The surface this antibody Fv covers on a Streptomyces gas vesicle protein consists mainly of a helix, a neighbouring strand and the loop between them. It mixes charged side chains with hydrophobic patches.

Target: MYLIHAHLRAPTGASLPYDAARRALALARPEERIEHVSAHPLALPHPVLGFYVLADSLDTAEGRVAQVCLRLLRDCHELAGWVLHRAEAPLVAPLGQGLLGPRETSSERSGLRRK

Starting design: VH: QVQLVQSGAEVKKPGASVKVSCKAFGYTFTQSYMHWVRQAPGQGLEWVGWIYPYSGFTNYAQKFQGRVTMTRDTSISTAYMELSRLRSDDTAVYYCARPDKESDGLSIWGQGTMVTVSS VL: DIQMTQSPSSVSASVGDRVTIACRASESLIKIANWYQQRPGKAPQLLIYANDTLQSGVPSRFSGSGSGTDFTLTINSLQPEDFATYYCQQETGNSVTFGGGTKLEIK

The two are predicted to dock like this:
């Protein structure tokens, strides 16, 4: 199970529709394995949809989330002019606080945002 | 059957404008984005912009800002692209294209409209 | 806007060969690409969307993959009808970018 954040940039003056997460889940295809979608309309710098995805790899999960988001922006007329800025695993916070996790460059297969 | 039918070839002089039409058949015109893509002779595909026919919202590639206008007439299911202040490097085939509901790419294309800009 | 850099710009190959065409996005923000085939004098046709999903009616000798900013189209066992120009494409919901194209010519 991967968590992927889709960052959505609004046209000037627009807000994320209140039901955007429900619509995204409804547009997901069965093979994309989207289990849940959460909305973070006040996230900065851009609103976020959080996707919970069953996939064999992080790259696959990120690609599926990007595709569902582009379908949402295409098929939901209230989102005309919106941009998918990025779809990626959220950073493990707080990465710079002196916590030395096992997140070396050689540890690339965790379900978190990785290099 | 879903189909896009474009207006005929145009010959223009530099400084003129051209308006290309794209009539849609076999689907609800207002429920799908319409994209415009051009191709200069011997060159690659270049995205010009889209219009969303329900709202009339448009977005243009930065290169065409200020010279292109995309409109539609929903009563006849027709999209239009007008390019102004033409120059010789605007000579191209101009395509309309739309996404398919059953795939996630531009799967439905018009036949193309050749626009020639010459002195 | 995202730039899509496509390579090679042209390829000469024989019937039965395997050809791989590469595409790179300038940013890793959108990790998917679509692929189009264009025969001379014809409109483009969608081959592959979402990196690896074949459009209906596309032969299984076509395949695609993508990871990060790197995307590939592979044609196994080339057929005479495969000699055409190929384009990668990415979108952000607001804008669309095509790669520069790869012309596949008969050797």
């Amino acid at each position: 199970m991967y968590l992927i954040h889709a960052h959505l940039r609004a046209p000037t003056g627009a807000s994320l529709p209140y039901d955007a997460a429900r619509r995204a889940l409804a547009l997901a295809r069965p093979e994309e394995r989207i289990e849940h979608v959460s909305a973070h309309p006040l996230a900065l710098p851009h609103p976020v949809l959080g996707f919970y995805v069953l996939a064999d790899s992080l790259d696959t999960a990120e690609g599926r989330v990007a595709q569902v988001c582009l379908r949402l922006l295409r098929d939901c007329h209230e989102l005309a002019g919106w941009v998918l800025h990025r779809a990626e695993a959220p950073l493990v916070a707080p990465l710079g606080q002196g916590l030395l996790g096992p997140r070396e460059t050689s540890s690339e297969r965790s379900g978190l945002r990785r290099k | 059957q879903v189909q896009l039918v474009q207006s005929g070839a145009e010959v223009k002089k530099p400084g003129a404008s051209v308006k290309v039409s794209c009539k849609a058949f076999g689907y609800t015109f207002t429920q799908s984005y319409m994209h415009w893509v051009r191709q200069a002779p011997g060159q690659g595909l270049e995205w010009v912009g889209w219009i969303y026919p329900y709202s009339g919202f448009t977005n243009y590639a930065q290169k065409f800002q200020g010279r292109v206008t995309m409109t539609r007439d929903t009563s006849i299911s027709t999209a239009y692209m007008e390019l102004s202040r033409l120059r010789s490097d605007d000579t191209a085939v101009y395509y309309c294209a739309r996404p398919d509901k059953e795939s996630d790419g531009l799967s439905i294309w018009g036949q193309g409209t050749m626009v020639t800009v010459s002195s | 806007d995202i730039q899509m850099t496509q390579s090679p710009s042209s390829v000469s190959a024989s019937v039965g060969d395997r050809v791989t065409i590469a595409c790179r996005a300038s940013e890793s923000l959108i990790k998917i690409a679509n692929w189009y085939q264009q025969r001379p004098g014809k409109a483009p046709q969608l081959l592959i969307y979402a990196n690896d999903t074949l459009q209906s009616g596309v032969p299984s000798r076509f395949s695609g993959s993508g990871s990060g900013t790197d995307f590939t189209l592979t044609i196994n066992s080339l057929q005479p009808e495969d000699f055409a120009t190929y384009y990668c494409q990415q979108e952000t919901g607001n804008s669309v970018t095509f790669g520069g194209g790869t012309k596949l010519e008969i050797k």

Structures and outcomes alike are computer predictions, reflecting a model's view of the interface rather than any measurement. Binder residues are marked VH or VL, target residues are unmarked, and numbering is sequential along each chain.

At the start, VH D104 forms salt bridges with R29, R71 and R74, while VH aromatic rings cover R74, H77 and A80. VL spans the helix from E62 to L70 and the strand from V83 to R86. This design is our first reference, the running best on which each new design is built and against which it is judged.

Q: What happens with VH S103→Q and VL L29→S?

A: Predicted binding is greatly reduced. In the reference, VH S103 grazes R29 and R74, and VL L29 rests against R86. The variant cannot be placed reliably, so crowding by glutamine and lost leucine packing are only possibilities.

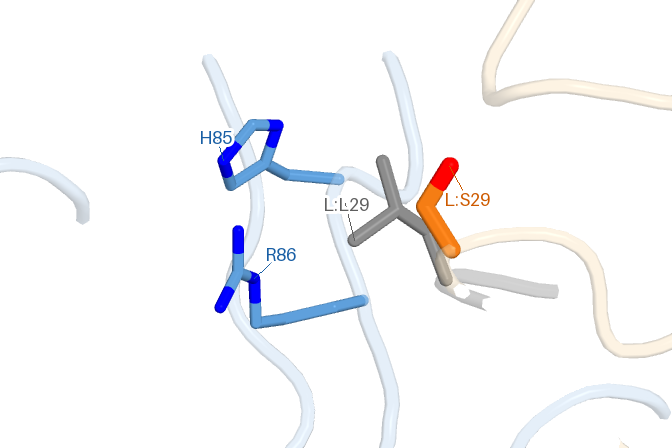
VL L29→S overlaid on the reference pose near H85 and R86, with the old side chain gray, the new one orange and target residues blue. Only one of the repeated predictions is pictured each time, with dashes for its possible hydrogen bonds; the text goes by what most predictions agree on, which may be fewer bonds.

Q: How does VH Y52→F fare?

A: The modelled interface deteriorates sharply. This CDR-H2 tyrosine lies against H77 and A80, and phenylalanine yields no dependable pose. Only the hydroxyl is removed, which suggests that polarity matters here, though the contacts do not show why.

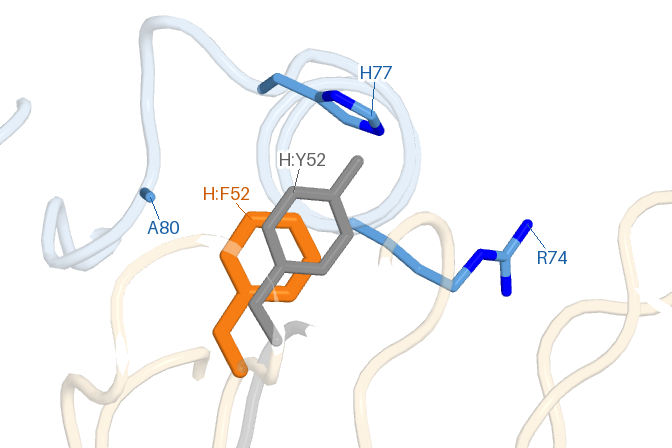
VH Y52→F beside R74, H77 and A80.

Q: What about VH S103→W with VL I32→H?

A: Predicted binding falls steeply, and the pose becomes uncertain. Tryptophan adds bulk near R29 and R74, while histidine replaces a hydrophobic side chain seated on G63 and Q67. Either could disturb the fit.

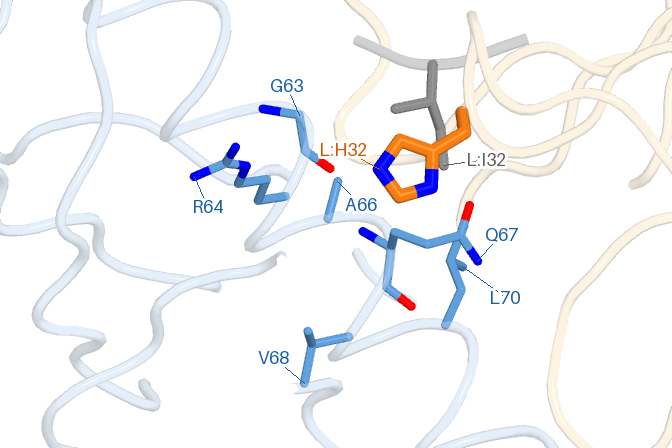
VL I32→H overlaid on the reference pose near G63, A66 and Q67.

Q: Suppose VH P99→W, VL T92→L and VL N94→I come together?

A: The modelled interface deteriorates badly. Beforehand, VH P99 touches R74, VL T92 makes a backbone hydrogen bond with L84, and VL N94 meets V83. With both CDR3 loops altered and no trustworthy pose, we cannot single out a cause.

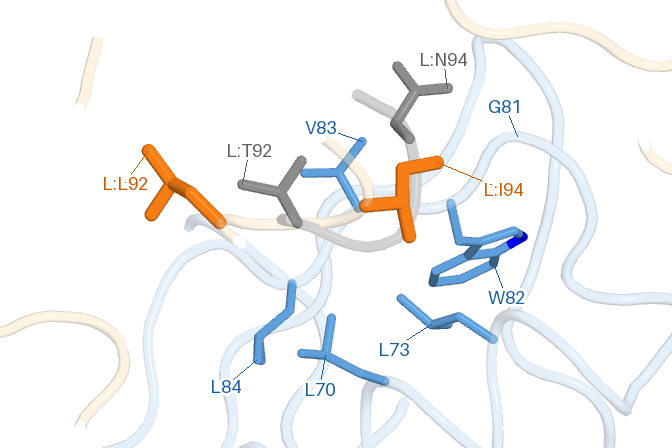
VL N94→I and T92→L near L70, V83 and L84.

Q: And VL T92→N alone?

A: Predicted binding is improved, and this design becomes the reference. Asparagine keeps the backbone-to-backbone hydrogen bond with L84 and adds packing against V83. Unlike threonine, it does not branch next to the backbone, which may help it lie along the strand.

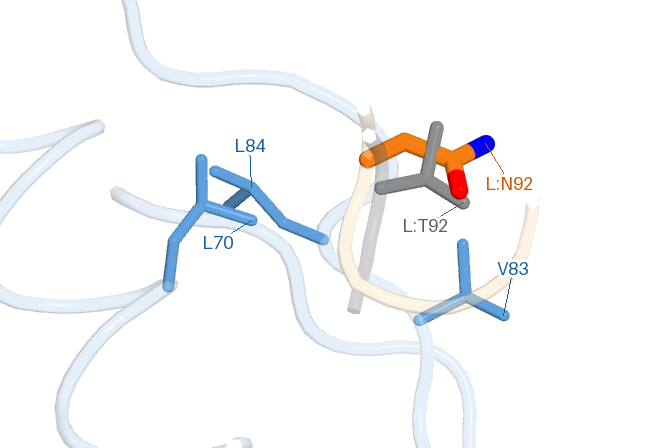
VL T92→N with L70, V83 and L84.

Q: What follows from VH Y52→H, VH F57→Y and VL N92→T?

A: The modelled interface improves, and all three mutations carry forward. VH H52 only brushes R74, where tyrosine covered H77 and A80. The ring at VH 57 shifts from A80 to G81, and VL T92 has no lasting contact. Elsewhere, VL I30 gains A66 and VH S103 loses a backbone hydrogen bond to R74. These contacts do not readily explain the gain.

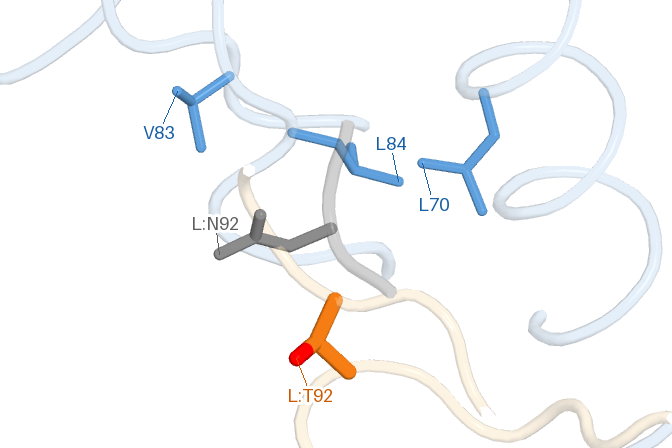
VL N92→T with L70, V83 and L84.

Q: What does VL T92→N do in this background?

A: Predicted binding improves, giving a new reference. The V83 packing and L84 backbone bond return, as does the bond from VH S103 to R74, although VL gives up contacts with A66 and D59. Asparagine now beats threonine in two backgrounds, so the previous gain probably comes from one or both VH mutations.

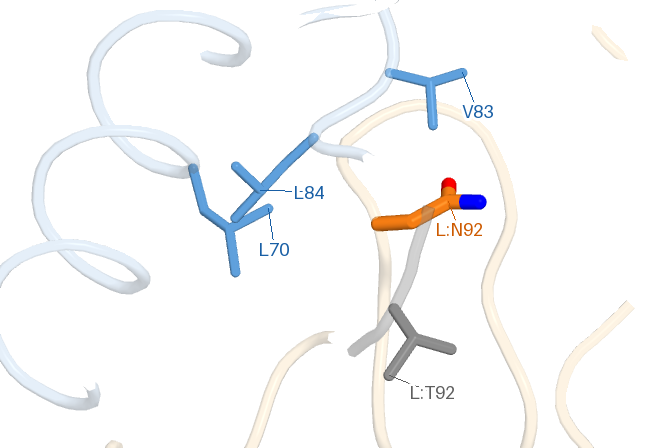
VL T92→N beside L70, V83 and L84.

Q: How do VH Y33→L and VL G93→R fare?

A: Predicted binding is much reduced. Leucine still meets R74, as tyrosine does. VL G93 sits lightly near L70, L73 and W82, whereas arginine leans on V83. VL N94 gains a hydrogen bond to W82, but VL N92 loses V83, VL K31 loses packing on E62, and VH S103 loses its R74 bond. Replacing glycine may reshape CDR-L3, though the missing VH ring could also matter.

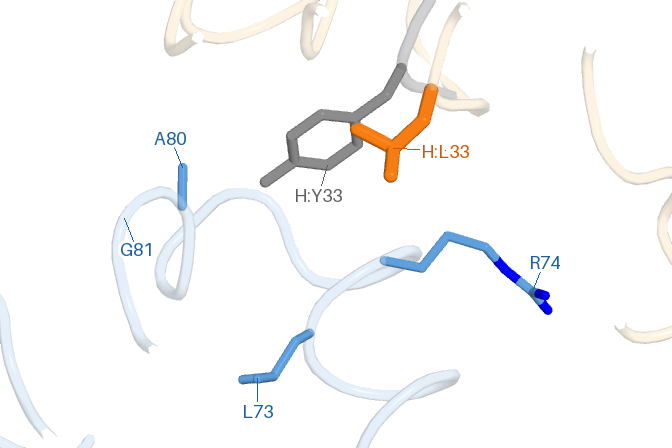
VH Y33→L near L73, R74, A80 and G81.

Q: What is the effect of VL N92→F?

A: The modelled interface deteriorates severely. Phenylalanine merely skims L84 and H85, giving up both the V83 packing and the L84 backbone bond. Its ring seems too bulky to sit along the strand, and new VL contacts with D59 and W82 do not compensate.

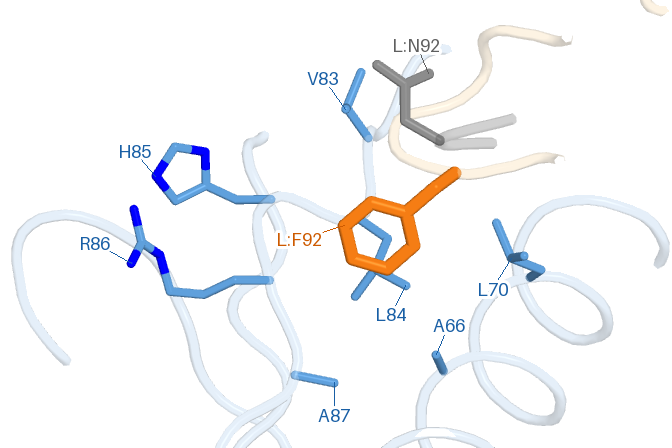
VL N92→F near V83, L84 and H85.

Q: What if VH H52→Y accompanies VL N51→S?

A: Predicted binding is improved, and both mutations enter the reference. Histidine by now rests on H77, and tyrosine does likewise. Neither residue at VL 51 holds a target contact, but framework residue VL S67 gains packing against D59. The larger ring or an indirect adjustment in VL could be responsible.

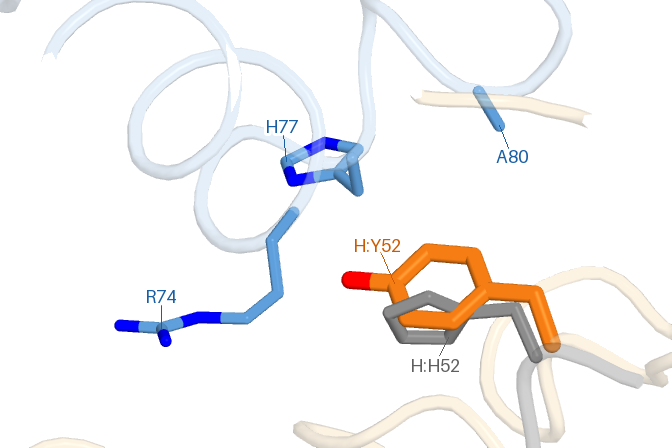
VH H52→Y beside R74, H77 and A80.

Q: How about VH P99→E, VL S51→N and VL N94→I?

A: A large drop in predicted binding follows, with no reliable pose. The reference has VH P99 against R74 and VL N94 against G81 and V83, while VL S51 stays off the target. Glutamate might seem a natural partner for arginine, but it sacrifices proline's rigidity. The individual effects remain unresolved.

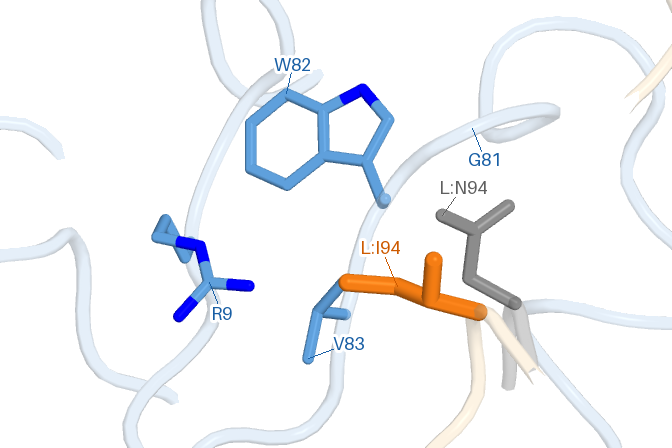
VL N94→I overlaid on the reference pose near G81, W82 and V83.

Q: What comes of VL Y49→N with VL N92→S?

A: The modelled interface deteriorates greatly, leaving the placement in doubt. Serine may be too short to reproduce asparagine's packing on V83. Framework residue VL Y49 hardly reaches R29, but its ring could support the nearby loops.

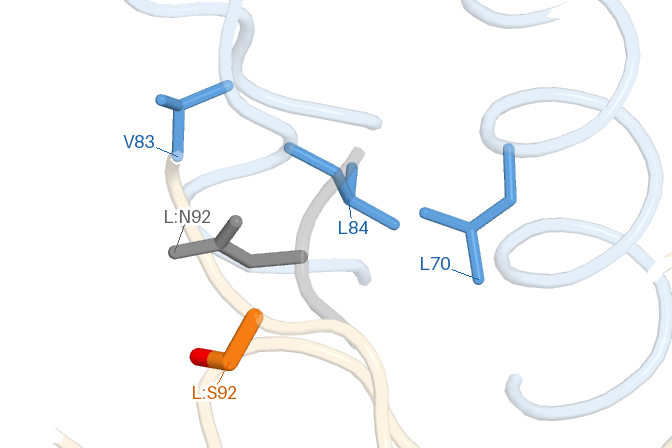
VL N92→S overlaid on the reference pose near L70, V83 and L84.

Q: Where does VL L29→F leave us?

A: Predicted binding is essentially unchanged, so the reference keeps leucine. Phenylalanine also lies against R86 and adds a backbone hydrogen bond with A87, to no evident benefit. Either hydrophobic side chain seems able to cover this arginine.

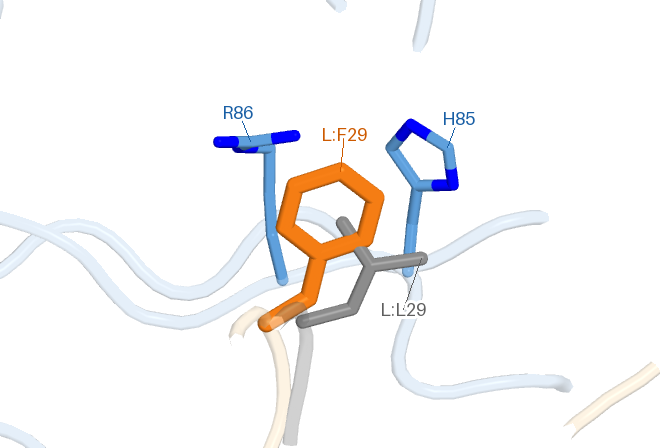
VL L29→F beside H85 and R86.

Q: And VL L29→F together with VL I30→Y?

A: Predicted binding is reduced. Where isoleucine touches L84, tyrosine also reaches A66 and L70 and hydrogen-bonds to the L84 backbone. Further contacts appear at A80, G81 and D59. However, VL F29 now only grazes H85 and R86, VL I32 loses A66, VL N92 loses V83, and VL S67 loses its hydrogen bond to D59. Since VL L29→F alone is neutral, the tyrosine, by itself or with the phenylalanine, probably displaces its neighbours.

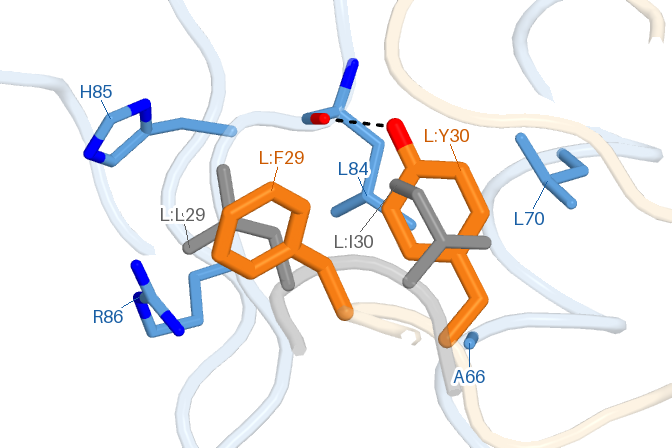
VL I30→Y and L29→F near A66, L70, L84 and R86.

The best design overall carries VH F57→Y, VL N51→S and VL T92→N relative to the start. Its predicted binding is greatly improved, and its interface is modelled with confidence.

Final design: VH: QVQLVQSGAEVKKPGASVKVSCKAFGYTFTQSYMHWVRQAPGQGLEWVGWIYPYSGYTNYAQKFQGRVTMTRDTSISTAYMELSRLRSDDTAVYYCARPDKESDGLSIWGQGTMVTVSS VL: DIQMTQSPSSVSASVGDRVTIACRASESLIKIANWYQQRPGKAPQLLIYASDTLQSGVPSRFSGSGSGTDFTLTINSLQPEDFATYYCQQENGNSVTFGGGTKLEIK

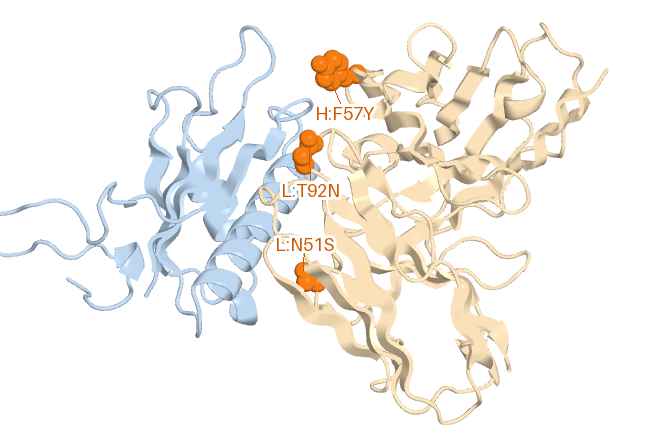
The final complex, with the target pale blue, the binder pale orange and side chains that differ from the start as orange spheres.

So what does this target want? Along the strand, the predictions favor asparagine at VL 92, packing on V83 while its backbone pairs with L84. Beside it, they accept leucine or phenylalanine at VL 29 and favor keeping isoleucine at VL 30. Over R74, H77 and A80, the best model places tyrosines at VH 33, 52, 54 and 57. It also pairs acidic VH D104 with the arginine cluster and basic VL K31 with E62, though neither position is varied here.

The clearest things to avoid are phenylalanine at VH 52 or VL 92. More tentatively, because the evidence comes from combined mutations, the predictions favor retaining proline at VH 99, small residues at VH 103 and VL 93, isoleucine at VL 32 and asparagine at VL 94.